Designing a minibinder for a DUF3846 domain-containing protein

The target is a DUF3846 domain-containing protein from Eubacteriales.

Target sequence: MTRCILIEPHKDAQIIFLEDTTYKTILSIIKGMIGRTPVAGMPNFYILADDEFLYKEGLEFNRRLDNYLFYGTLLVVNEDPDDPEAEGYISLTDEQVEWTMQNLGKAPDPSETPTEQEKMDYLKGAVSFYSF

Starting binder sequence: GKVSAVTVRIQGKEPIEREDVRKVLDKAEEYVGDEFDLDELAERLEKALEEAGDPSKRRRFVKRNVSNPDSVRRFPHRRGDSEIELSVYKDDN

The predicted pose of the binder on its target:
């Protein structure tokens, strides 16, 4: 069992335990191309989300963090730095859980939804993606 | 398994340099083996980074259909609060 945090739009963050953290399991949760957003000062800590939110309709705004806007379901995970297998994550530490609850824990008020201009500004500079 | 796709994600506002690209590719080299031309990939990424310095071409967001992979292996590298990450997708065969 691997301790993760699930954050669904309009809901408070929930501690969950996954039987495994394989690519297919995480894909069943995120339901899209899984992108990983690191957090400055938090090694091995990632917020997983659907990187296709820019091109999909129906993904709801979820959370803000610093300059990032997150849409759709989020999964917060811990990567073992000594294990080169990217398919597997290890349990979140107590510090990582506490940080997540403090910074991403409460569902935002609906008035905090980004404007279309904020979304477009974010799209212009936040992430570059290349596929080969 | 067989490599079905390679993706590269770059995020953050600090520049990613040619050295950072090479570090990521070096990490992935053994895992990818001969199934993908990493030298050609390196040349394409370095060119894309050069073009991103041009305001009219700064943002390149390529939407790709990664059909039905069974697994992914990720190779991240951070420079400040920016990150370049190479991901290798494989099919079971």
């Amino acid at each position: 069992m691997t301790r993760c945090i699930l954050i669904e739009p309009h809901k408070d963050a929930q501690i969950i335990f996954l039987e495994d953290t394989t690519y297919k399991t995480i894909l069943s949760i995120i339901k899209g191309m899984i992108g990983r957003t690191p957090v400055a000062g938090m090694p091995n800590f990632y917020i997983l989300a659907d990187d296709e939110f820019l091109y999909k309709e129906g993904l709801e705004f979820n959370r803000r963090l610093d300059n990032y806007l997150f849409y759709g379901t989020l999964l917060v995970v811990n990567e073992d730095p000594d294990d080169p297998e990217a398919e597997g994550y290890i349990s979140l530490t107590d510090e990582q859980v506490e940080w997540t609850m403090q910074n991403l824990g409460k569902a935002p008020d609906p008035s905090e939804t980004p404007t279309e201009q904020e979304k477009m500004d974010y799209l212009k500079g936040a992430v570059s993606f290349y596929s080969f | 398994g067989k490599v079905s796709a390679v993706t590269v994600r770059i995020q953050g506002k600090e520049p990613i340099e040619r050295e950072d690209v090479r570090k990521v590719l070096d990490k992935a080299e053994e895992y990818v083996g001969d199934e993908f031309d990493l030298d050609e990939l390196a040349e394409r990424l370095e060119k894309a980074l050069e073009e991103a310095g041009d305001p009219s071409k700064r943002r390149r967001f390529v939407k790709r259909n990664v059909s039905n992979p069974d697994s992914v292996r990720r190779f991240p590298h951070r420079r400040g609060d920016s990150e370049i990450e190479l991901s290798v997708y494989k099919d079971d065969n």

All structures and effects on binding described here are computed, reflecting how a predictive model judges the interface, and none is measured.

1. With Q11→A + P76→E + E85→R in the binder, the modelled interface deteriorates sharply, and no reliable complex emerges. Binder Q11 originally lies against target T37, P38 and V127, a surface alanine may be too short to cover. Binder E85 forms a salt bridge with target R36, so arginine there would turn attraction into repulsion. The starting design remains the template, the best design so far and the basis for the next variant.

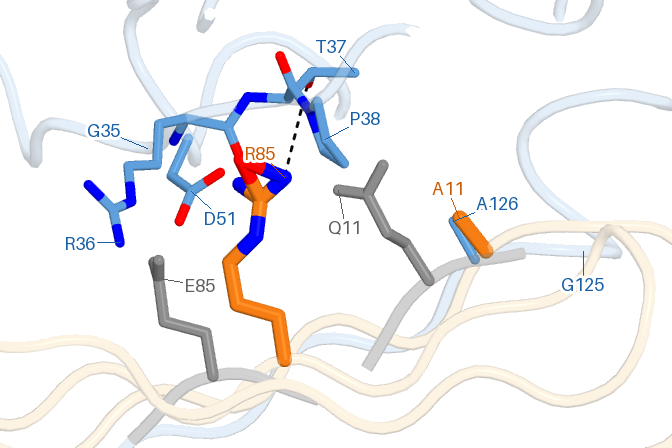
Q11→A and E85→R near target R36, T37 and P38, with old side chains in gray, new ones in orange and target residues in blue. Each close-up shows one of several predicted models, with close polar atoms joined by dashes; the description keeps to bonds found in a majority of the models.

2. V8→K + Q11→N + E85→Y comes out far behind in the prediction, with no dependable placement. Binder V8 pairs with target Y130 through its backbone, which lysine could also do, although valine suits a strand better. Shortening Q11 and removing the charge that faces target R36 may add to the cost.

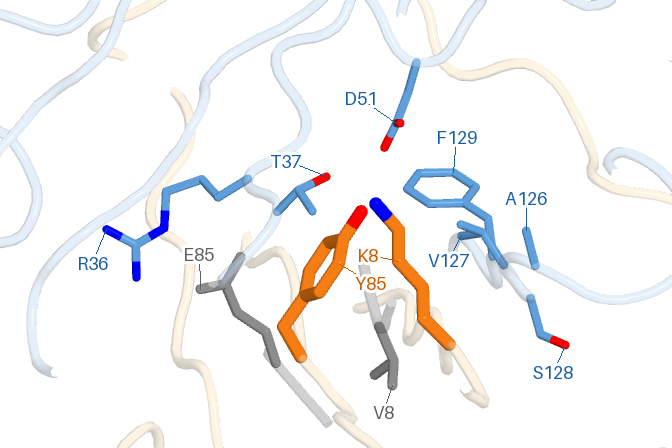
V8→K and E85→Y, overlaid on the template's pose, with target R36, S128 and F129.

3. F36→I + F61→G + K63→L gives a much poorer predicted binder, which the model cannot place with confidence. In the template, binder F36 rests on target F132 and binder F61 on target V127, while K63 has no lasting partner. Glycine removes a hydrophobic contact and tends to loosen a strand, making it a plausible cause.

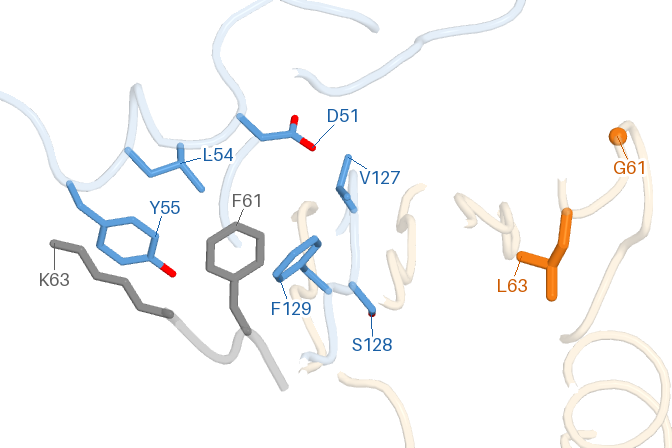
F61→G and K63→L, overlaid on the template's pose, with target V127, S128 and F129.

4. After A48→I + R59→D + F61→Q, the design is far less likely to bind, by the model, and its position is uncertain. Isoleucine may crowd the spot where binder A48 meets target Y130, and glutamine offers target V127 a more polar partner than F61 does. Binder R59 has no stable contact to lose.

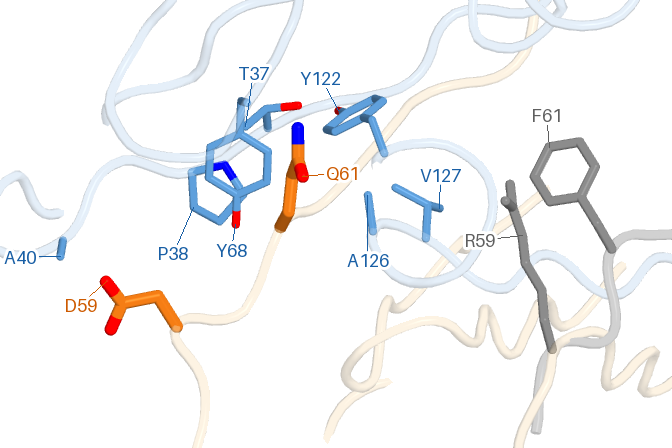
F61→Q and R59→D, overlaid on the template's pose, with target Y122, A126 and V127.

5. F36→L + R59→K + Y89→F makes the modelled interaction much weaker. Binder L36 no longer holds target F132, and binder T7 leaves target F129. However, binder F89 keeps target Y23 and adds M33, K59 grazes the target around V127, and binder K63 picks up target F132. These mixed shifts do not explain so large a drop.

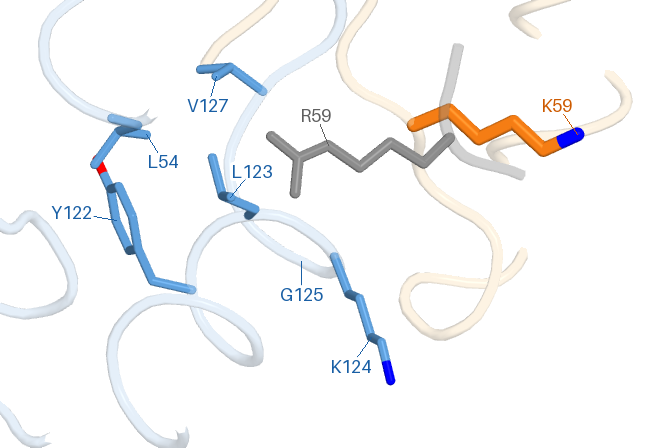
R59→K with target K124, G125 and V127.

6. The variant L45→I + R60→K + R64→V + D81→Q falls far behind in the prediction and yields no trustworthy arrangement. In the template, binder L45 lies on target Y130 and binder D81 on target A40, while both arginines touch the target only lightly. Branched isoleucine may fit the binder's second helix less well, but the contacts give no clear cause.

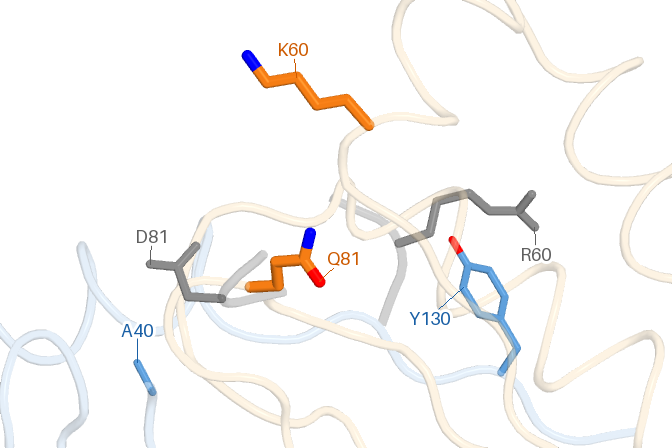
R60→K and D81→Q, overlaid on the template's pose, with target A40 and Y130.

7. V6→Q + R9→I + D70→H greatly worsens the modelled interface, leaving the docking unresolved. Binder R9, on the first strand, forms a salt bridge with target D51 and a hydrogen bond to the backbone of target R36. Isoleucine's side chain can do neither. Binder D70 also gives up the charge that pairs with target K24, so lost charge pairing is a likely contributor.

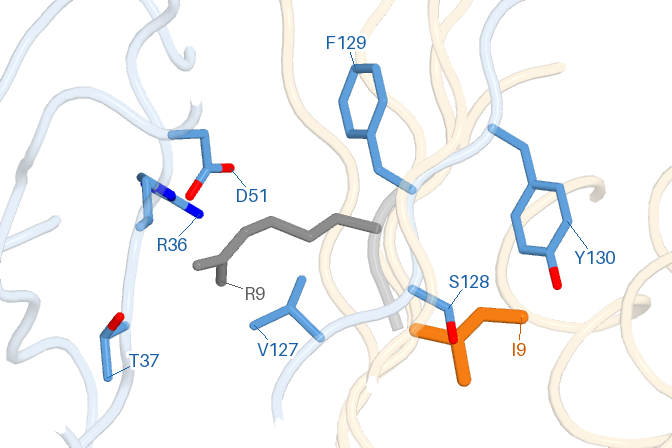
R9→I, overlaid on the template's pose, with target R36, D51 and V127.

8. For L41→Y + R60→A + D70→E, the predicted interaction is far weaker, with no convincing pose. Tyrosine adds bulk where binder L41 meets target F132, and alanine removes the slight reach of R60 toward target S128 and F129. Glutamate keeps the charge facing target K24, so either length matters there or the other changes are responsible.

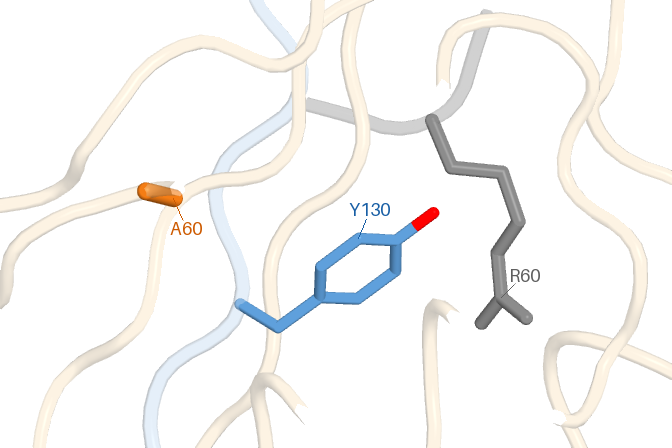
R60→A, overlaid on the template's pose, with target Y130.

9. With R44→K + R64→N + P76→K + D92→K, the modelled interface improves, and this becomes the template. Binder P76, on the third strand, only brushes the target, whereas lysine forms a salt bridge with target E79 despite lying near the positive target R36. Losing proline may also regularize the strand. The binder shifts: position 44 moves from target F132 to F129, N64 skims target Y130 to F132, and K92 stays clear. New hydrogen bonds reach target K24 and E87, while binder T7, L41 and L45 lose their packing. The gain cannot be assigned to one change.

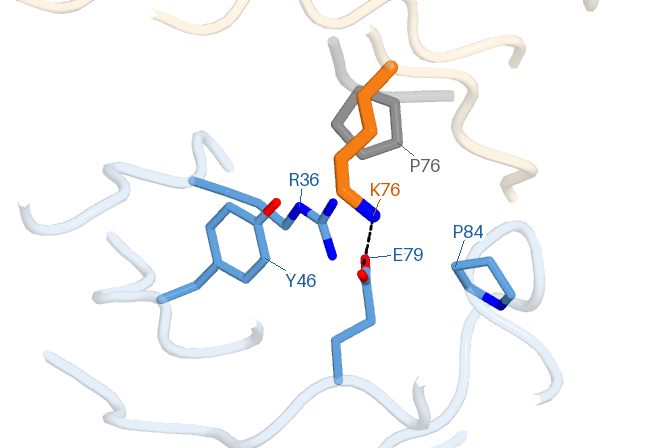
P76→K with target R36, Y46 and E79.

10. F36→Y + A48→Q + R58→A is a poorer predicted binder than the new template. Binder Y36 gains a hydrogen bond to the backbone of target F132, and Q48 settles on target Y130. But alanine abandons target Y68 and Y122, which R58 lies against while hydrogen-bonding to Y122. The pose moves, restoring backbone pairing at binder V6 and V8 while separating D81 and E83 from target A40 and Y46. These losses apparently outweigh the gains.

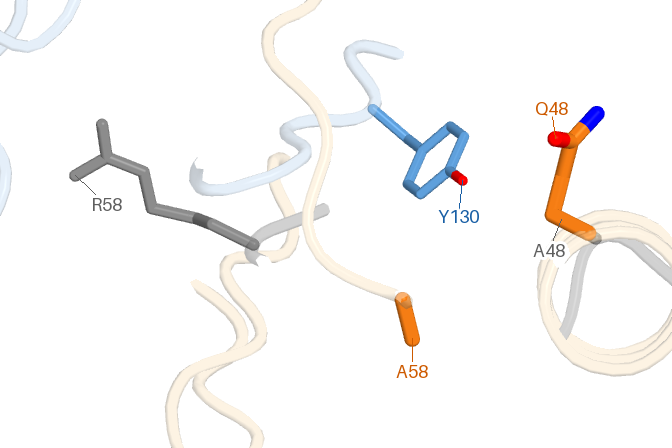
R58→A and A48→Q with target Y130, the old binder overlaid on the new pose.

11. R60→F + V62→I + K63→R weakens the modelled interaction. In the template's pose, binder R60 forms a salt bridge with target D51, and both R60 and V62 pair through their backbones with the target strand running from V127 to Y130. All three new residues make only glancing contact, and binder D70 and V72 lose contacts with target K24 and E87. Phenylalanine cannot pair with an acid, which may help unseat the strand.

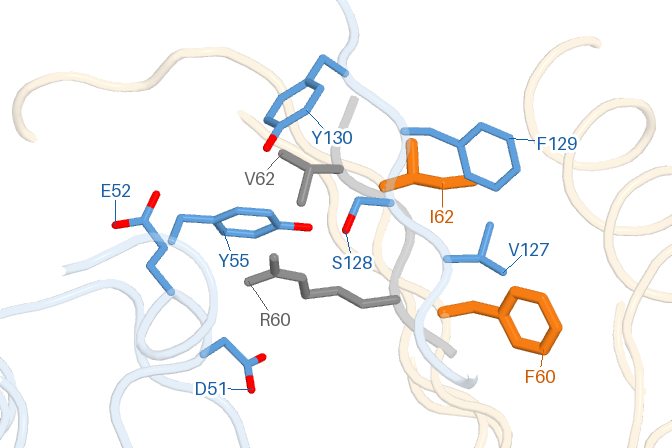
R60→F and V62→I with target D51, V127, S128 and F129.

12. R9→F + E85→P + Y89→L is much less likely to bind, by the model, which finds no secure orientation. The changes remove the charges that pair with target D51 and R36, along with the aromatic ring on target Y23. Proline also lacks a backbone NH and may disrupt the binder's fourth strand.

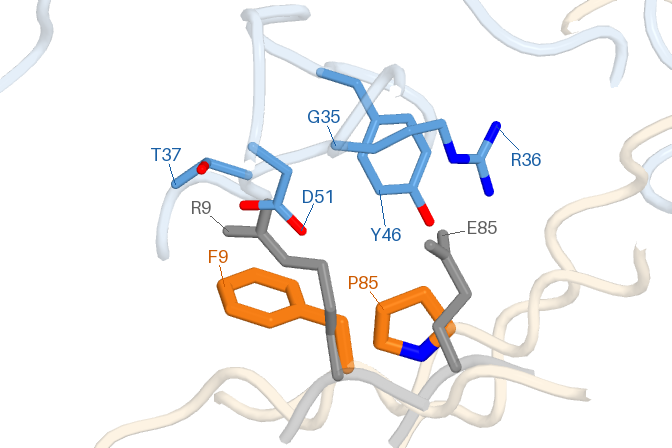
R9→F and E85→P, overlaid on the template's pose, with target R36 and D51.

13. Under F61→K + D70→W + F75→Q, the modelled interface deteriorates badly and the binding mode becomes uncertain. Lysine puts a charge where binder F61 covers the hydrophobic target V127 and F129, a probable mismatch. Tryptophan replaces a small acid beside target K24, and glutamine removes the ring lying against target E85.

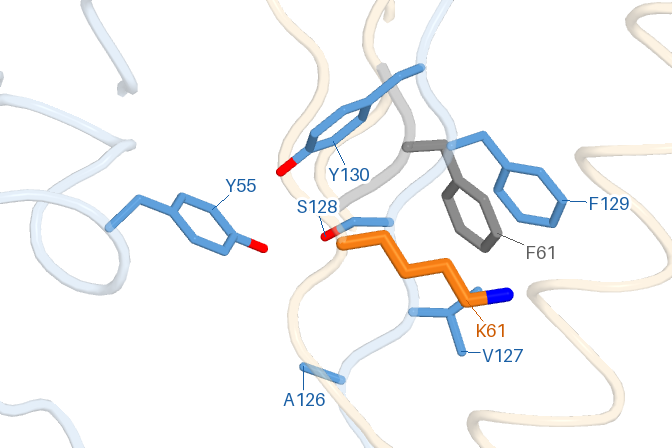
F61→K, overlaid on the template's pose, with target V127 and F129.

14. A5→M + R59→I + K63→E comes out ahead in the prediction and is carried forward as the template. Methionine reaches target M33, a hydrophobic contact that binder A5 does not make. Position 63 stays against target S131 despite its reversed charge. I59 hardly touches the target, but it may steady the second strand, where neighbouring R58 gains contacts with target Y122, G125 and A126. Binder Q11 and N68 lose some contacts, evidently at a tolerable cost.

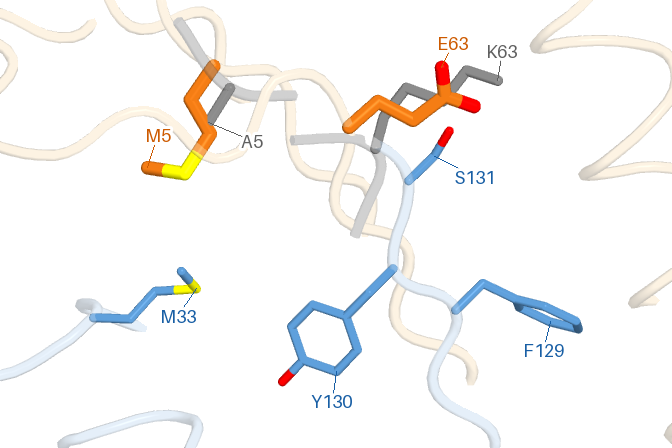
K63→E and A5→M with target M33 and S131.

15. F61→Y + S67→G + L86→M makes the modelled interaction stronger, giving a new template. Tyrosine preserves the ring contact with target F129 and extends to target S131, while G67 and M86 have no regular target partner. Binder R60 gains a hydrogen bond to target S128 but loses contacts with target E52 and Y130, and binder R74 bonds to target Y89. Tyrosine offers the most direct explanation, though the other two changes could act through the fold.

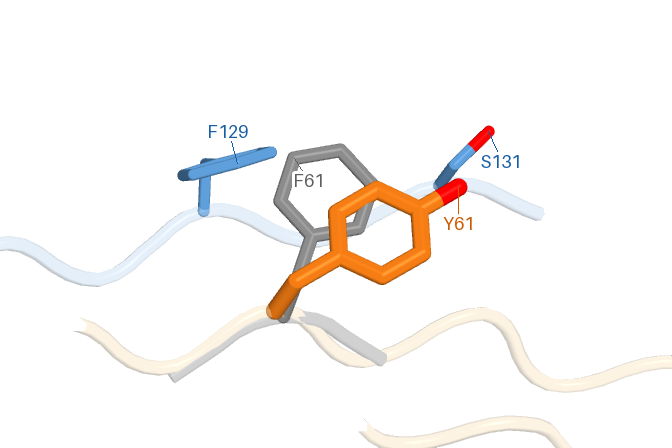
F61→Y with target F129 and S131.

16. Q11→N + S56→F + D70→N + E83→M yields a far poorer predicted binder with no well-defined pose. In the template, binder Q11 and E83 both lie against target P38, and they hydrogen-bond to the backbone of target R36 and to target Y46, respectively. Asparagine may fall short, and methionine is a poor hydrogen-bond partner. The variant also removes the negative charge beside target K24.

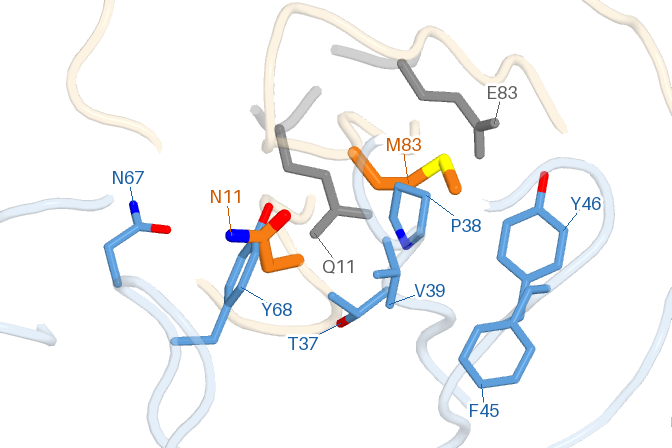
E83→M and Q11→N, overlaid on the template's pose, with target T37, P38 and Y46.

17. With T7→V + E30→D + A52→Y, the design comes out behind in the prediction. Tyrosine reaches from the binder's second helix to target V127, and a few hydrogen bonds appear elsewhere. However, binder V7 and M5 both lose touch with target M33, and binder V72 leaves target Y23. Position 30 makes no steady contact either way. The added ring may disturb the established packing.

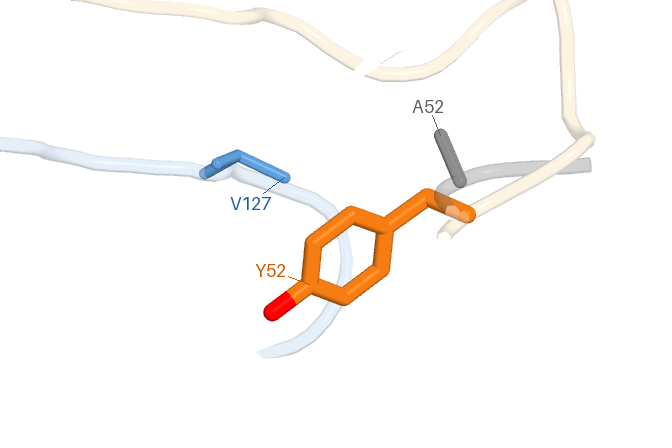
A52→Y with target V127.

18. A52→F + R58→L + R73→H leaves the design less likely to bind, by the model, so the template stands. Phenylalanine also reaches target V127. Binder L58 keeps a backbone bond to that residue but loses the arginine's hold on target Y68, Y122, G125 and A126. Binder H73 hydrogen-bonds to target E85 in place of a salt bridge. Both shorter side chains probably contribute to the decline.

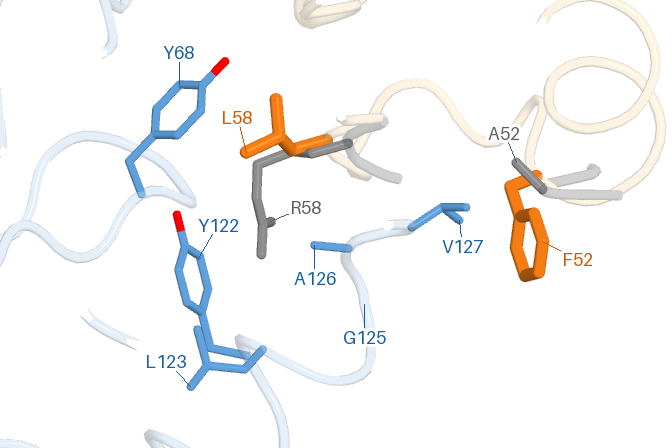
R58→L and A52→F with target Y68, Y122 and V127.

The best design is variant 15, which combines the changes from variants 9, 14 and 15. It is a far better predicted binder than the start, and its interface is modelled with confidence.

Final binder sequence: GKVSMVTVRIQGKEPIEREDVRKVLDKAEEYVGDEFDLDELAEKLEKALEEAGDPSKRIRYVENNVGNPDSVRRFKHRRGDSEIEMSVYKDKN

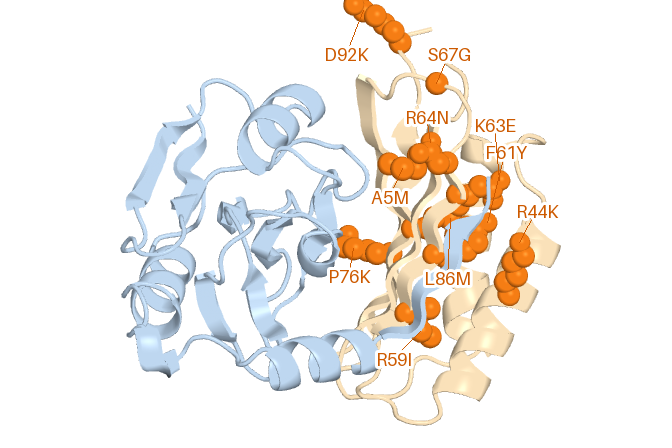
The final complex, with the target in pale blue, the binder in pale orange and side chains that differ from the start as orange spheres.

Every variant combines several changes, so the preferences at individual positions are inferences. The predictions favor a binder whose second strand, from R58 to N64, pairs backbone to backbone with target G125 to S131. Along it, they favor arginine at 58 against target Y68 and Y122, arginine at 60 toward target D51, and an aromatic ring at 61 over target F129. Binder V62 and M5 supply hydrophobic cover for target M33.

Around that strand, the predictions favor complementary charges: binder R9 with target D51, binder R73 with target E85, binder K76 with target E79, and binder E85 with target R36. They also favor keeping binder Q11 and E83 as hydrogen-bonding side chains beside target P38, aspartate at 70 by target K24, and binder Y89 on target Y23.

The changes to avoid, by these predictions, are removing those charge pairs, shortening Q11 or R58, and placing glycine, glutamine or lysine at 61. Aromatic residues at 52 add contact with target V127, yet both variants carrying one fall behind, so extra contact appears useful only when the existing interface is preserved.